Review of a nanobody designed against a BrnT family toxin

The starting design was a 118-residue nanobody that sat against a BrnT family toxin from Hyphomicrobiales, mainly through its CDR2 and CDR3 loops and the framework beside them. All structures and outcomes here reflect how a prediction model saw the interface, and none was measured in a lab.

Target sequence: MQHKYTWDEPKRVSNIEKHGIDFQDAVEVFSDPDALSFRSSAEHNEDRYLTIGRCNGRVITVVFTWRDEAIRLISARAARKEERQRYGP

Starting design: QVQLVESGGGLVQPGGSLRLSCAASGFTFRNYIMNWYRQVPGQGLEWVTSIINAGAAGYADSVKGRFTVSRDNPKSTVSLQMNSLKPEDTGVYYCMAWSLLDSDDYHWGQGTQVTVSS

Co-folded model of the target and the binder:
């Protein structure tokens, strides 16, 4: 089985503590046909992206990077007001 | 019937450019990661780039800064703009679709030849 999604496990745990969102659930945004993605930053030749999408009926924002053919999750949080407005109804 | 049809390959001089296209049919395009792989002579299959339905793209280090992938979801196409081509970019370029919903659901095109030579 190829691994499509990866993350740092300590970061997954801290993300639940800080934001109430498990990376295992957050990957649902990548299956949302209405998701929006933006390039967030580039650092050390690694581009980061924001994806705004639906997860469990609410709109969240996931930060990720591409690493070794995989989508590596960095953080997941509830979408901000501006991000929800861009995502739409 | 699922189809992925690559086009746009050819012979180009070092430093030149080509634009590859992949036309998809027979599946819901927005539900797939679209990928380019290449088979370089004397080497195995090499990942080149991937792009999700929302447009965020990843690139292999060997092509970063020279290649740009894009997709047009309404038209069910993915394109690869290749600039500053080098002889080591010579190979057969394959379009590959990989389902965001089911990791066992993937499809390969038949490939298009790119030759970079003087």
């Amino acid at each position: 089985m190829q691994h499509k999604y990866t993350w740092d496990e300590p970061k997954r745990v801290s993300n639940i503590e800080k934001h109430g969102i498990d990376f295992q659930d957050a990957v649902e945004v990548f299956s949302d046909p209405d998701a929006l993605s933006f390039r967030s930053s580039a650092e050390h030749n690694e581009d980061r992206y924001l994806t705004i999408g639906r997860c469990n009926g609410r709109v969240i924002t996931v930060v990720f990077t591409w690493r070794d053919e995989a989508i590596r999750l960095i953080s997941a949080r509830a979408a901000r007001k501006e991000e929800r407005q861009r995502y739409g109804p | 019937q699922v189809q992925l049809v690559e086009s746009g390959g050819g012979l180009v001089q070092p430093g030149g450019s080509l634009r590859l296209s992949c036309a998809a049919s027979g599946f819901t395009f927005r539900n797939y990661i679209m990928n380019w792989y290449r088979q370089v002579p004397g080497q195995g299959l090499e990942w080149v780039t991937s792009i999700i339905n929302a447009g965020a793209a990843g690139y292999a280090d060997s092509v970063k800064g020279r290649f740009t992938v894009s997709r047009d979801n309404p038209k069910s196409t993915v394109s690869l703009q290749m600039n500053s081509l080098k002889p080591e970019d010579t190979g057969v370029y394959y379009c590959m679709a990989w389902s965001l919903l089911d990791s066992d659901d993937y499809h390969w095109g038949q490939g298009t030849q790119v030759t970079v030579s003087s």

Numbering is sequential along each chain and follows no antibody scheme. In CDR2, the binder's Ile52 rested on the target's Phe30 and Trp66, with neighbouring residues reaching the target's Asp32, Ala35 and Tyr49. In CDR3, the binder's Trp98 and Ser99 met the target's N-terminal stretch, while Leu100 and Leu101 lay against the target helix carrying Phe30 and Ser31. Framework residues Tyr37 and Trp47 touched the target's Glu69.

The first variant, N53M, replaced a CDR2 asparagine that hydrogen-bonded to the backbone of the target's Asp32. It was predicted to bind less tightly than the starting design. The model could not place this binder reliably, so no new contacts could be read. Methionine lacks the amide of asparagine, which may have made it a poor partner for exposed backbone.

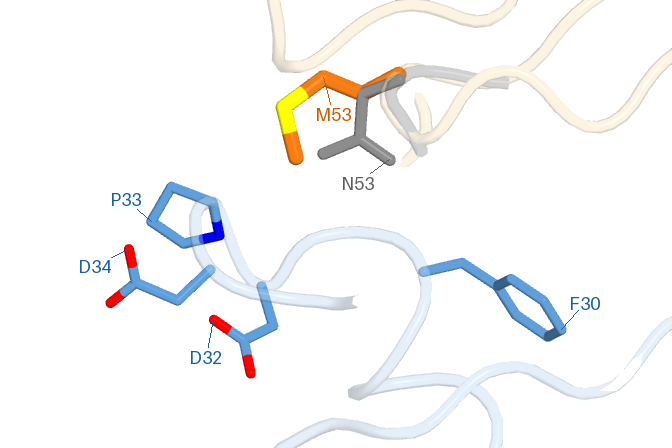
N53M near the target's Phe30, Asp32, Pro33 and Asp34, with the old side chain in gray, the new one in orange and target residues in blue. The close-ups each come from a single predicted structure, whose polar contacts are dashed; some don't hold up in repeat predictions, and the text doesn't count them.

The next variant combined R30F in CDR1 with G58P in CDR2. The binder's Arg30 had grazed the target's Pro33, and its Gly58 had just reached the target's Trp66. From what the model said, the pair likely diminished binding greatly. No dependable pose emerged. Either the loss of a charged side chain or the backbone restriction of proline could have been responsible, and this variant could not separate them.

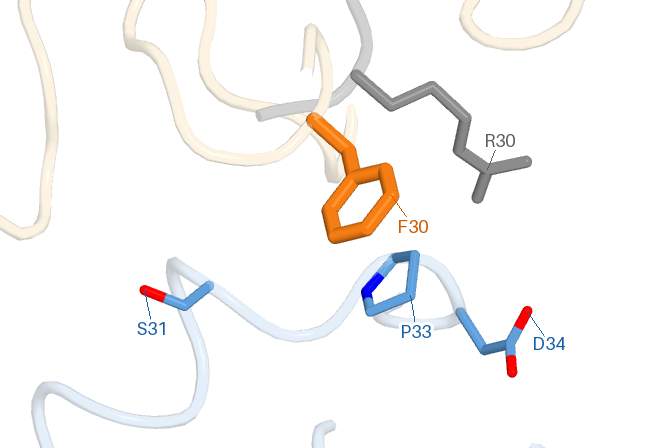
R30F with the target's Ser31, Pro33 and Asp34.

I33F enlarged a CDR1 residue that lay against the target's Lys4. With it in place, the binder matched the working design in predicted binding, and the change was not kept. The phenylalanine rested on the target's Trp66 instead, apparently trading one contact for another of similar worth.

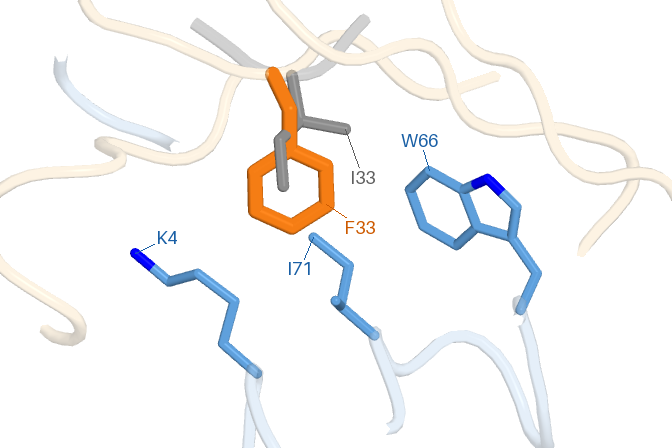
I33F with the target's Lys4, Trp66 and Ile71.

N53Q returned to the binder asparagine that bonded to the backbone of the target's Asp32. The predicted affinity came out behind that of the working design, and the pose was uncertain. Glutamine keeps the amide but carries it one carbon farther out. Taken with the methionine result, this suggested that the site needed a short side chain, and that polarity alone was not enough.

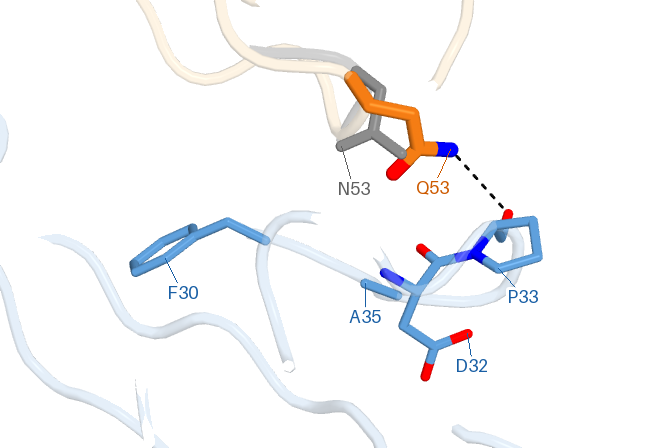
N53Q with the target's Phe30, Asp32, Pro33 and Ala35.

A54P altered the next CDR2 residue, an alanine in contact with the target's Ala35. By the prediction it probably improved binding, and this variant became the working design. The proline made no steady contact itself, but the binder shifted around it. Ile52 reached the target's Ile71, Asn53 moved its hydrogen bond from the target's Asp32 to Ser37, and Ala56 left the target's Tyr49. Proline may have helped by holding the loop in a suitable shape.

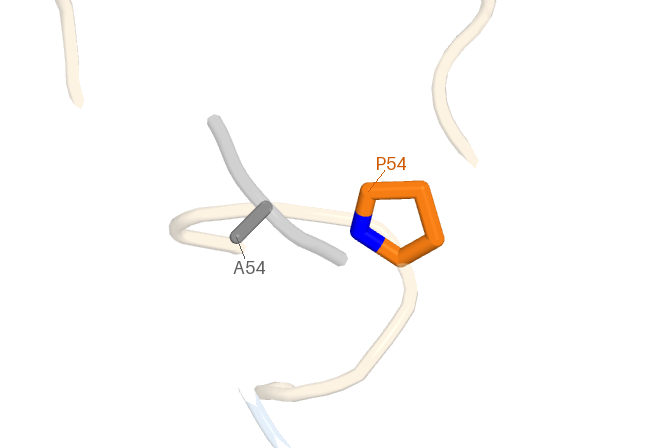
A54P, with the old binder laid onto the new pose and no target residue close enough to be drawn.

W98S removed a CDR3 tryptophan that leaned on the target's Lys4. The computed binding call was a large loss. Serine only brushed the lysine, which suggested that in this pose the broad ring had given useful cover to the long lysine side chain.

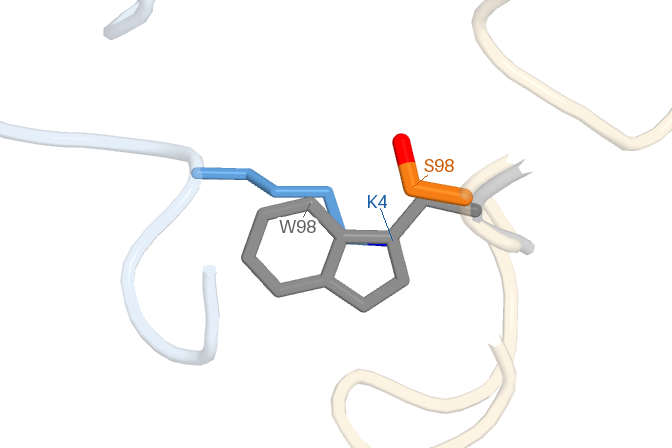
W98S with the target's Lys4.

G58S added a small side chain to the CDR2 glycine at the edge of the target's Trp66. The variant was predicted to bind far less tightly than the working design, and it had no trustworthy placement. The position may have lacked room for a side chain or required backbone angles that favor glycine. Either reading also fitted the earlier variant containing G58P.

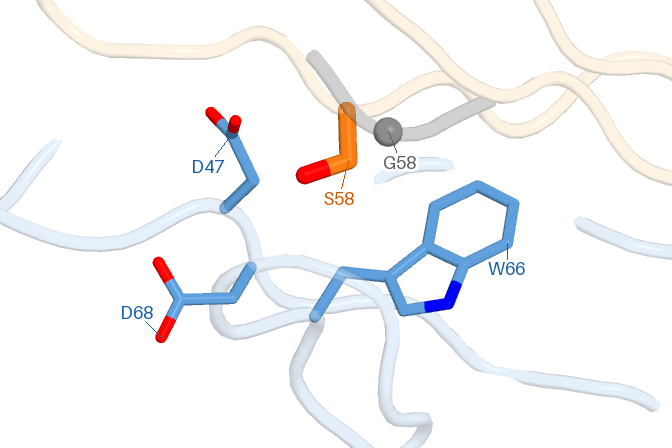
G58S with the target's Asp47, Trp66 and Asp68.

G55M changed another CDR2 glycine, which lightly touched the target's Ser37, Phe38, Arg39 and Tyr49. According to the model, it likely diminished binding. Methionine settled against the target's Ser37 and the binder's Tyr37 gained a hydrogen bond to the target's Glu69, but the binder's Leu100 came off the target's Ser31. Making room for the added bulk may have disturbed the seating of CDR3.

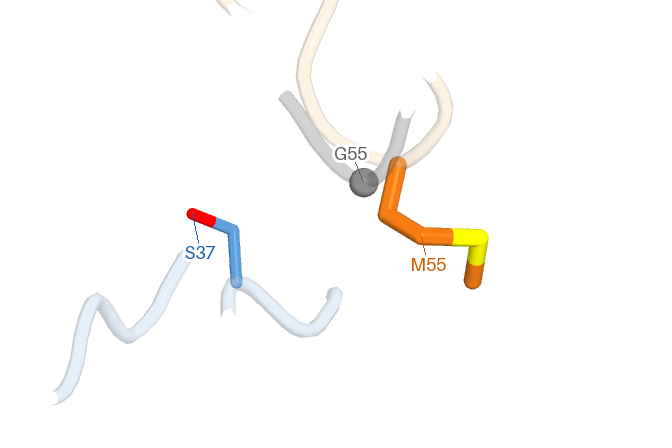
G55M with the target's Ser37.

S99Y replaced a CDR3 serine whose backbone hydrogen-bonded to the target's Lys4. With tyrosine in place, the binder was predicted to outperform the working design, and the change was carried forward. The backbone bond remained. The binder's Asn53 left the target's Ser37 for the backbone of Phe30 and Asp32, its Tyr37 bonded to the target's Glu69, and its Leu101 lost touch with the target's Ser31. The ring showed no contact of its own, so the benefit seemed to be indirect.

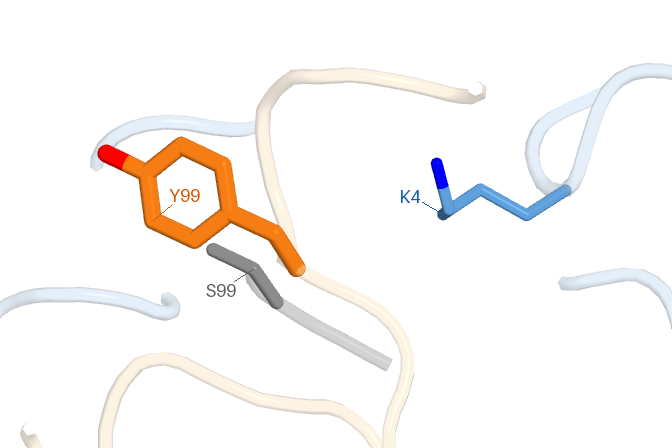
S99Y with the target's Lys4.

R30K exchanged one positive CDR1 side chain for another, where arginine now lay against the target's Pro33. The modelled affinity came out far behind that of the working design. Lysine scarcely reached the proline. The binder's Asn53 gave up its backbone partners for the target's Ser37 and its Pro54 lost contact with the target's Ala35, although its Ile52 gained the target's Phe64. Charge alone appeared insufficient, and the flat guanidinium group of arginine may have steadied this edge of the interface.

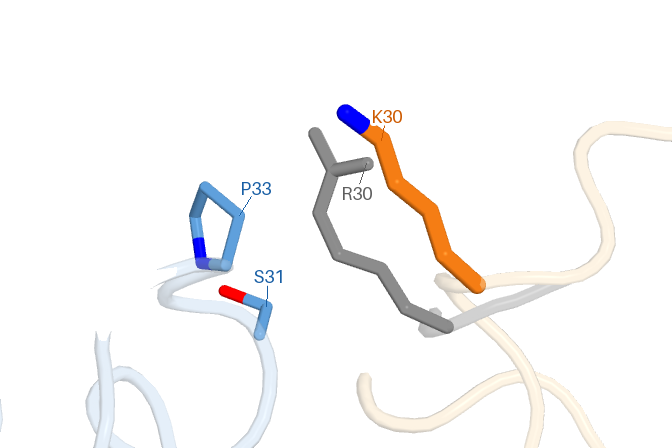
R30K with the target's Ser31 and Pro33.

Y99G removed the side chain from the binder residue whose backbone bonded to the target's Lys4. In the model's view it probably impaired binding. Glycine kept that bond and the binder's Tyr37 pressed against the target's Glu69, but the binder's Asn53 lost its bond to the target's Asp32. Since serine, tyrosine and glycine all made the same backbone bond, the advantage of tyrosine plausibly lay in how it shaped the loop.

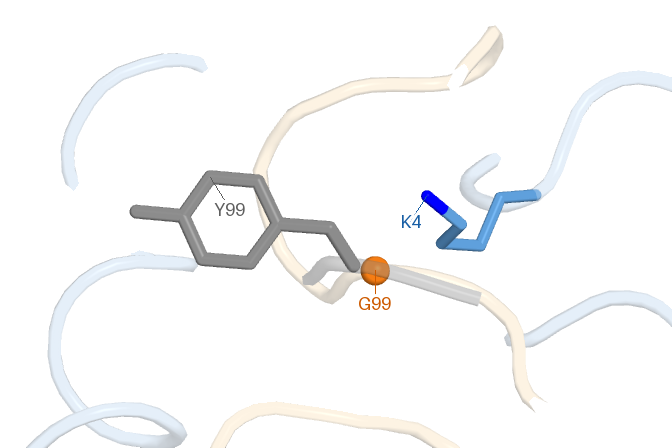
Y99G with the target's Lys4.

W98D put an acidic residue in place of the binder tryptophan resting on the target's Lys4. The predicted binding call was a large loss, and the model found no convincing pose. Aspartate can pair with lysine in principle, but as with serine, a small polar group seemed unable to stand in for the ring in this version of CDR3.

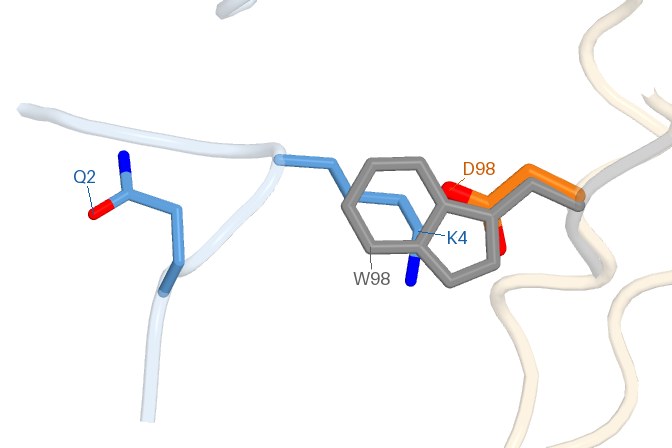
W98D, with the variant laid onto the earlier design's pose beside the target's Gln2 and Lys4.

L100P changed a CDR3 leucine that sat on the target's Phe30 and Ser31 and made a backbone hydrogen bond to the target's Tyr5. The variant was predicted to bind more tightly and became the working design. Proline preserved all those contacts. The binder's Asn31 and Asn53 gained bonds to the target backbone at Ser31 and Pro33 respectively, and its Ile52 exchanged the target's Ile71 for Phe64. The Asn53 bond to the target's Phe30 disappeared, as did the contact between the binder's Ile33 and the target's Lys4. A compact, rigid ring may have offered similar nonpolar contact from a less mobile loop.

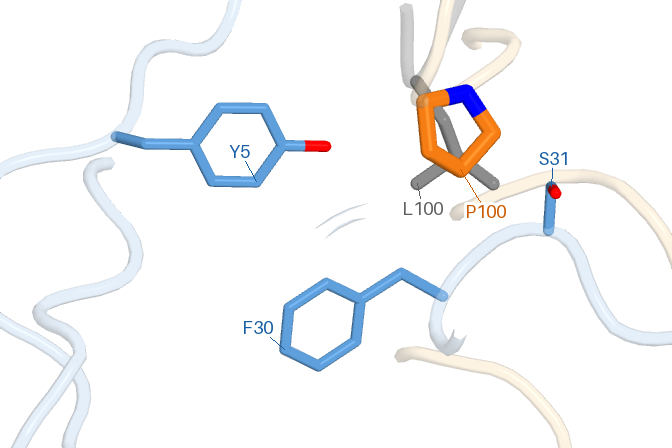
L100P with the target's Tyr5, Phe30 and Ser31.

N31S and W98S were then made together. The binder's Asn31, in CDR1, had bonded to the backbone of the target's Ser31, and its Trp98 by now lay on the target's His3 and Tyr5. From what the model said, the pair likely enhanced binding, and both changes were kept. The binder's new Ser31 retained the hydrogen bond, while Ser98 had no lasting contact. The binder's Gly55 and Ala57 lost backbone bonds to the target's Ser37 and Tyr49, and its Asp61 came near the like-charged target Asp68. These contacts did not explain the gain.

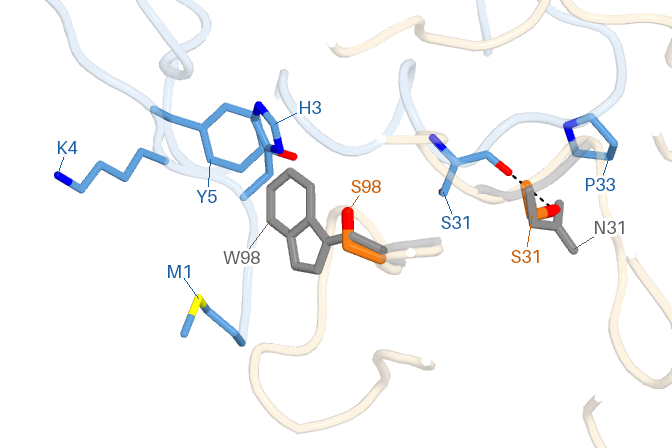
N31S and W98S with the target's Met1, His3, Lys4, Tyr5, Ser31 and Pro33.

S31N restored asparagine where the binder's serine bonded to the backbone of the target's Ser31, leaving the binder's Ser98 as it was. With this change, the binder underperformed the working design in the prediction. Asparagine made the same bond, and the binder's Gly55 regained its bond to the target's Ser37, so the contacts again gave no clear reason. The comparison did isolate a preference for serine at binder position 31, perhaps for its smaller size. It did not show whether W98S had helped or had merely been tolerated.

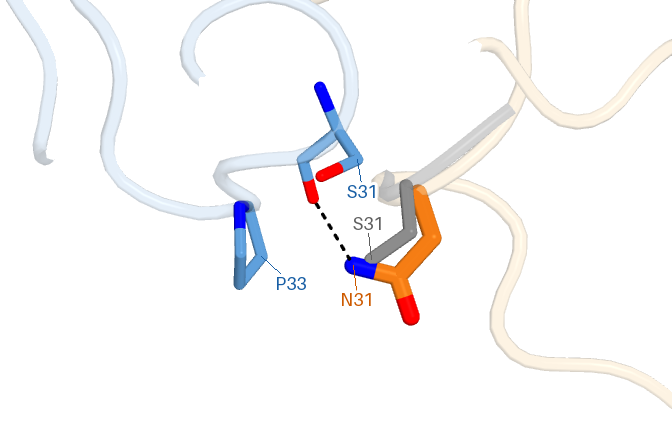
S31N with the target's Ser31 and Pro33.

Y106L replaced a CDR3 tyrosine that had no consistent contact with the target. The predicted affinity came out about even with that of the working design, and tyrosine was retained. Leucine touched the target's Gln2, the binder's Ser103 hydrogen-bonded to that same residue, and the binder's Tyr37 and Met96 met the target's Met1. Chain ends are often mobile, which may be why these contacts added little.

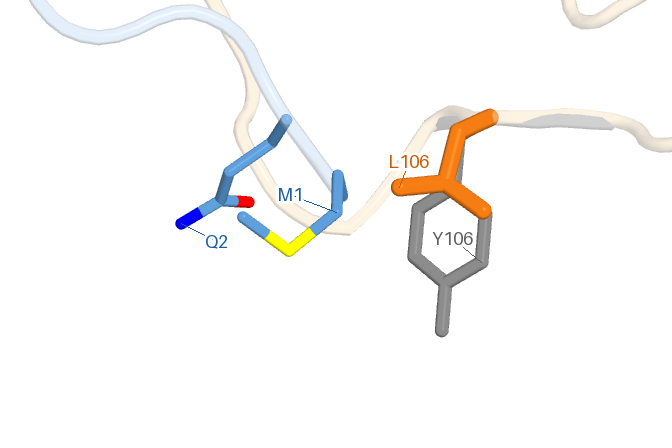
Y106L with the target's Met1 and Gln2.

The best design overall carried N31S, A54P, W98S, S99Y and L100P. It was predicted to bind far better than the starting design, and its interface was modelled with confidence.

Final design: QVQLVESGGGLVQPGGSLRLSCAASGFTFRSYIMNWYRQVPGQGLEWVTSIINPGAAGYADSVKGRFTVSRDNPKSTVSLQMNSLKPEDTGVYYCMASYPLDSDDYHWGQGTQVTVSS

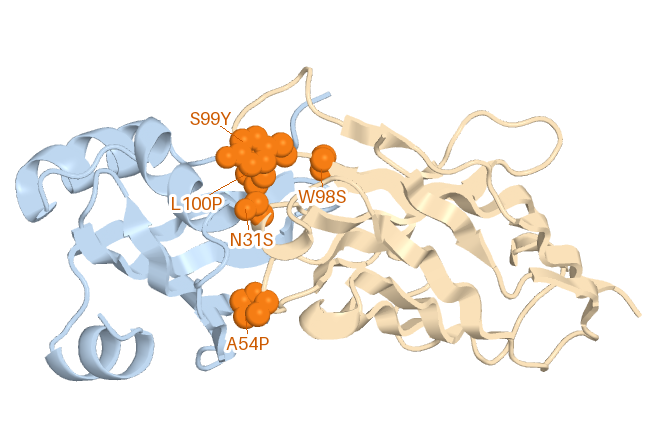
The whole final complex, with the target in pale blue, the binder in pale orange and the side chains that differ from the start as orange spheres.

The predictions favored a binder that covered the target's aromatic patch with nonpolar side chains and met the adjoining backbone with short polar ones. In the final design, the binder's Ile52 lay on the target's Phe30, Phe64 and Trp66, while its Tyr99, Pro100 and Leu101 covered the target helix between Val27 and Ser31. Serine at binder position 31 and asparagine at 53 suited the target backbone from Ser31 to Pro33, with the binder's Arg30 resting on that proline. Framework Tyr37 and Trp47 held the target's Glu69, though neither they nor Ile52 were varied. Proline was favored at binder positions 54 and 100 and tyrosine at 99, probably in good part for loop shape.

The predictions disfavored longer side chains at binder position 53, lysine at 30, and the replacements tried for Gly55 and Gly58. Small polar residues at binder position 98 were costly while tryptophan covered the target's Lys4, and serine was accepted there only in a binder that also carried Ser31, Tyr99 and Pro100. Extra contacts at the very tip of the target's N-terminus brought no predicted benefit.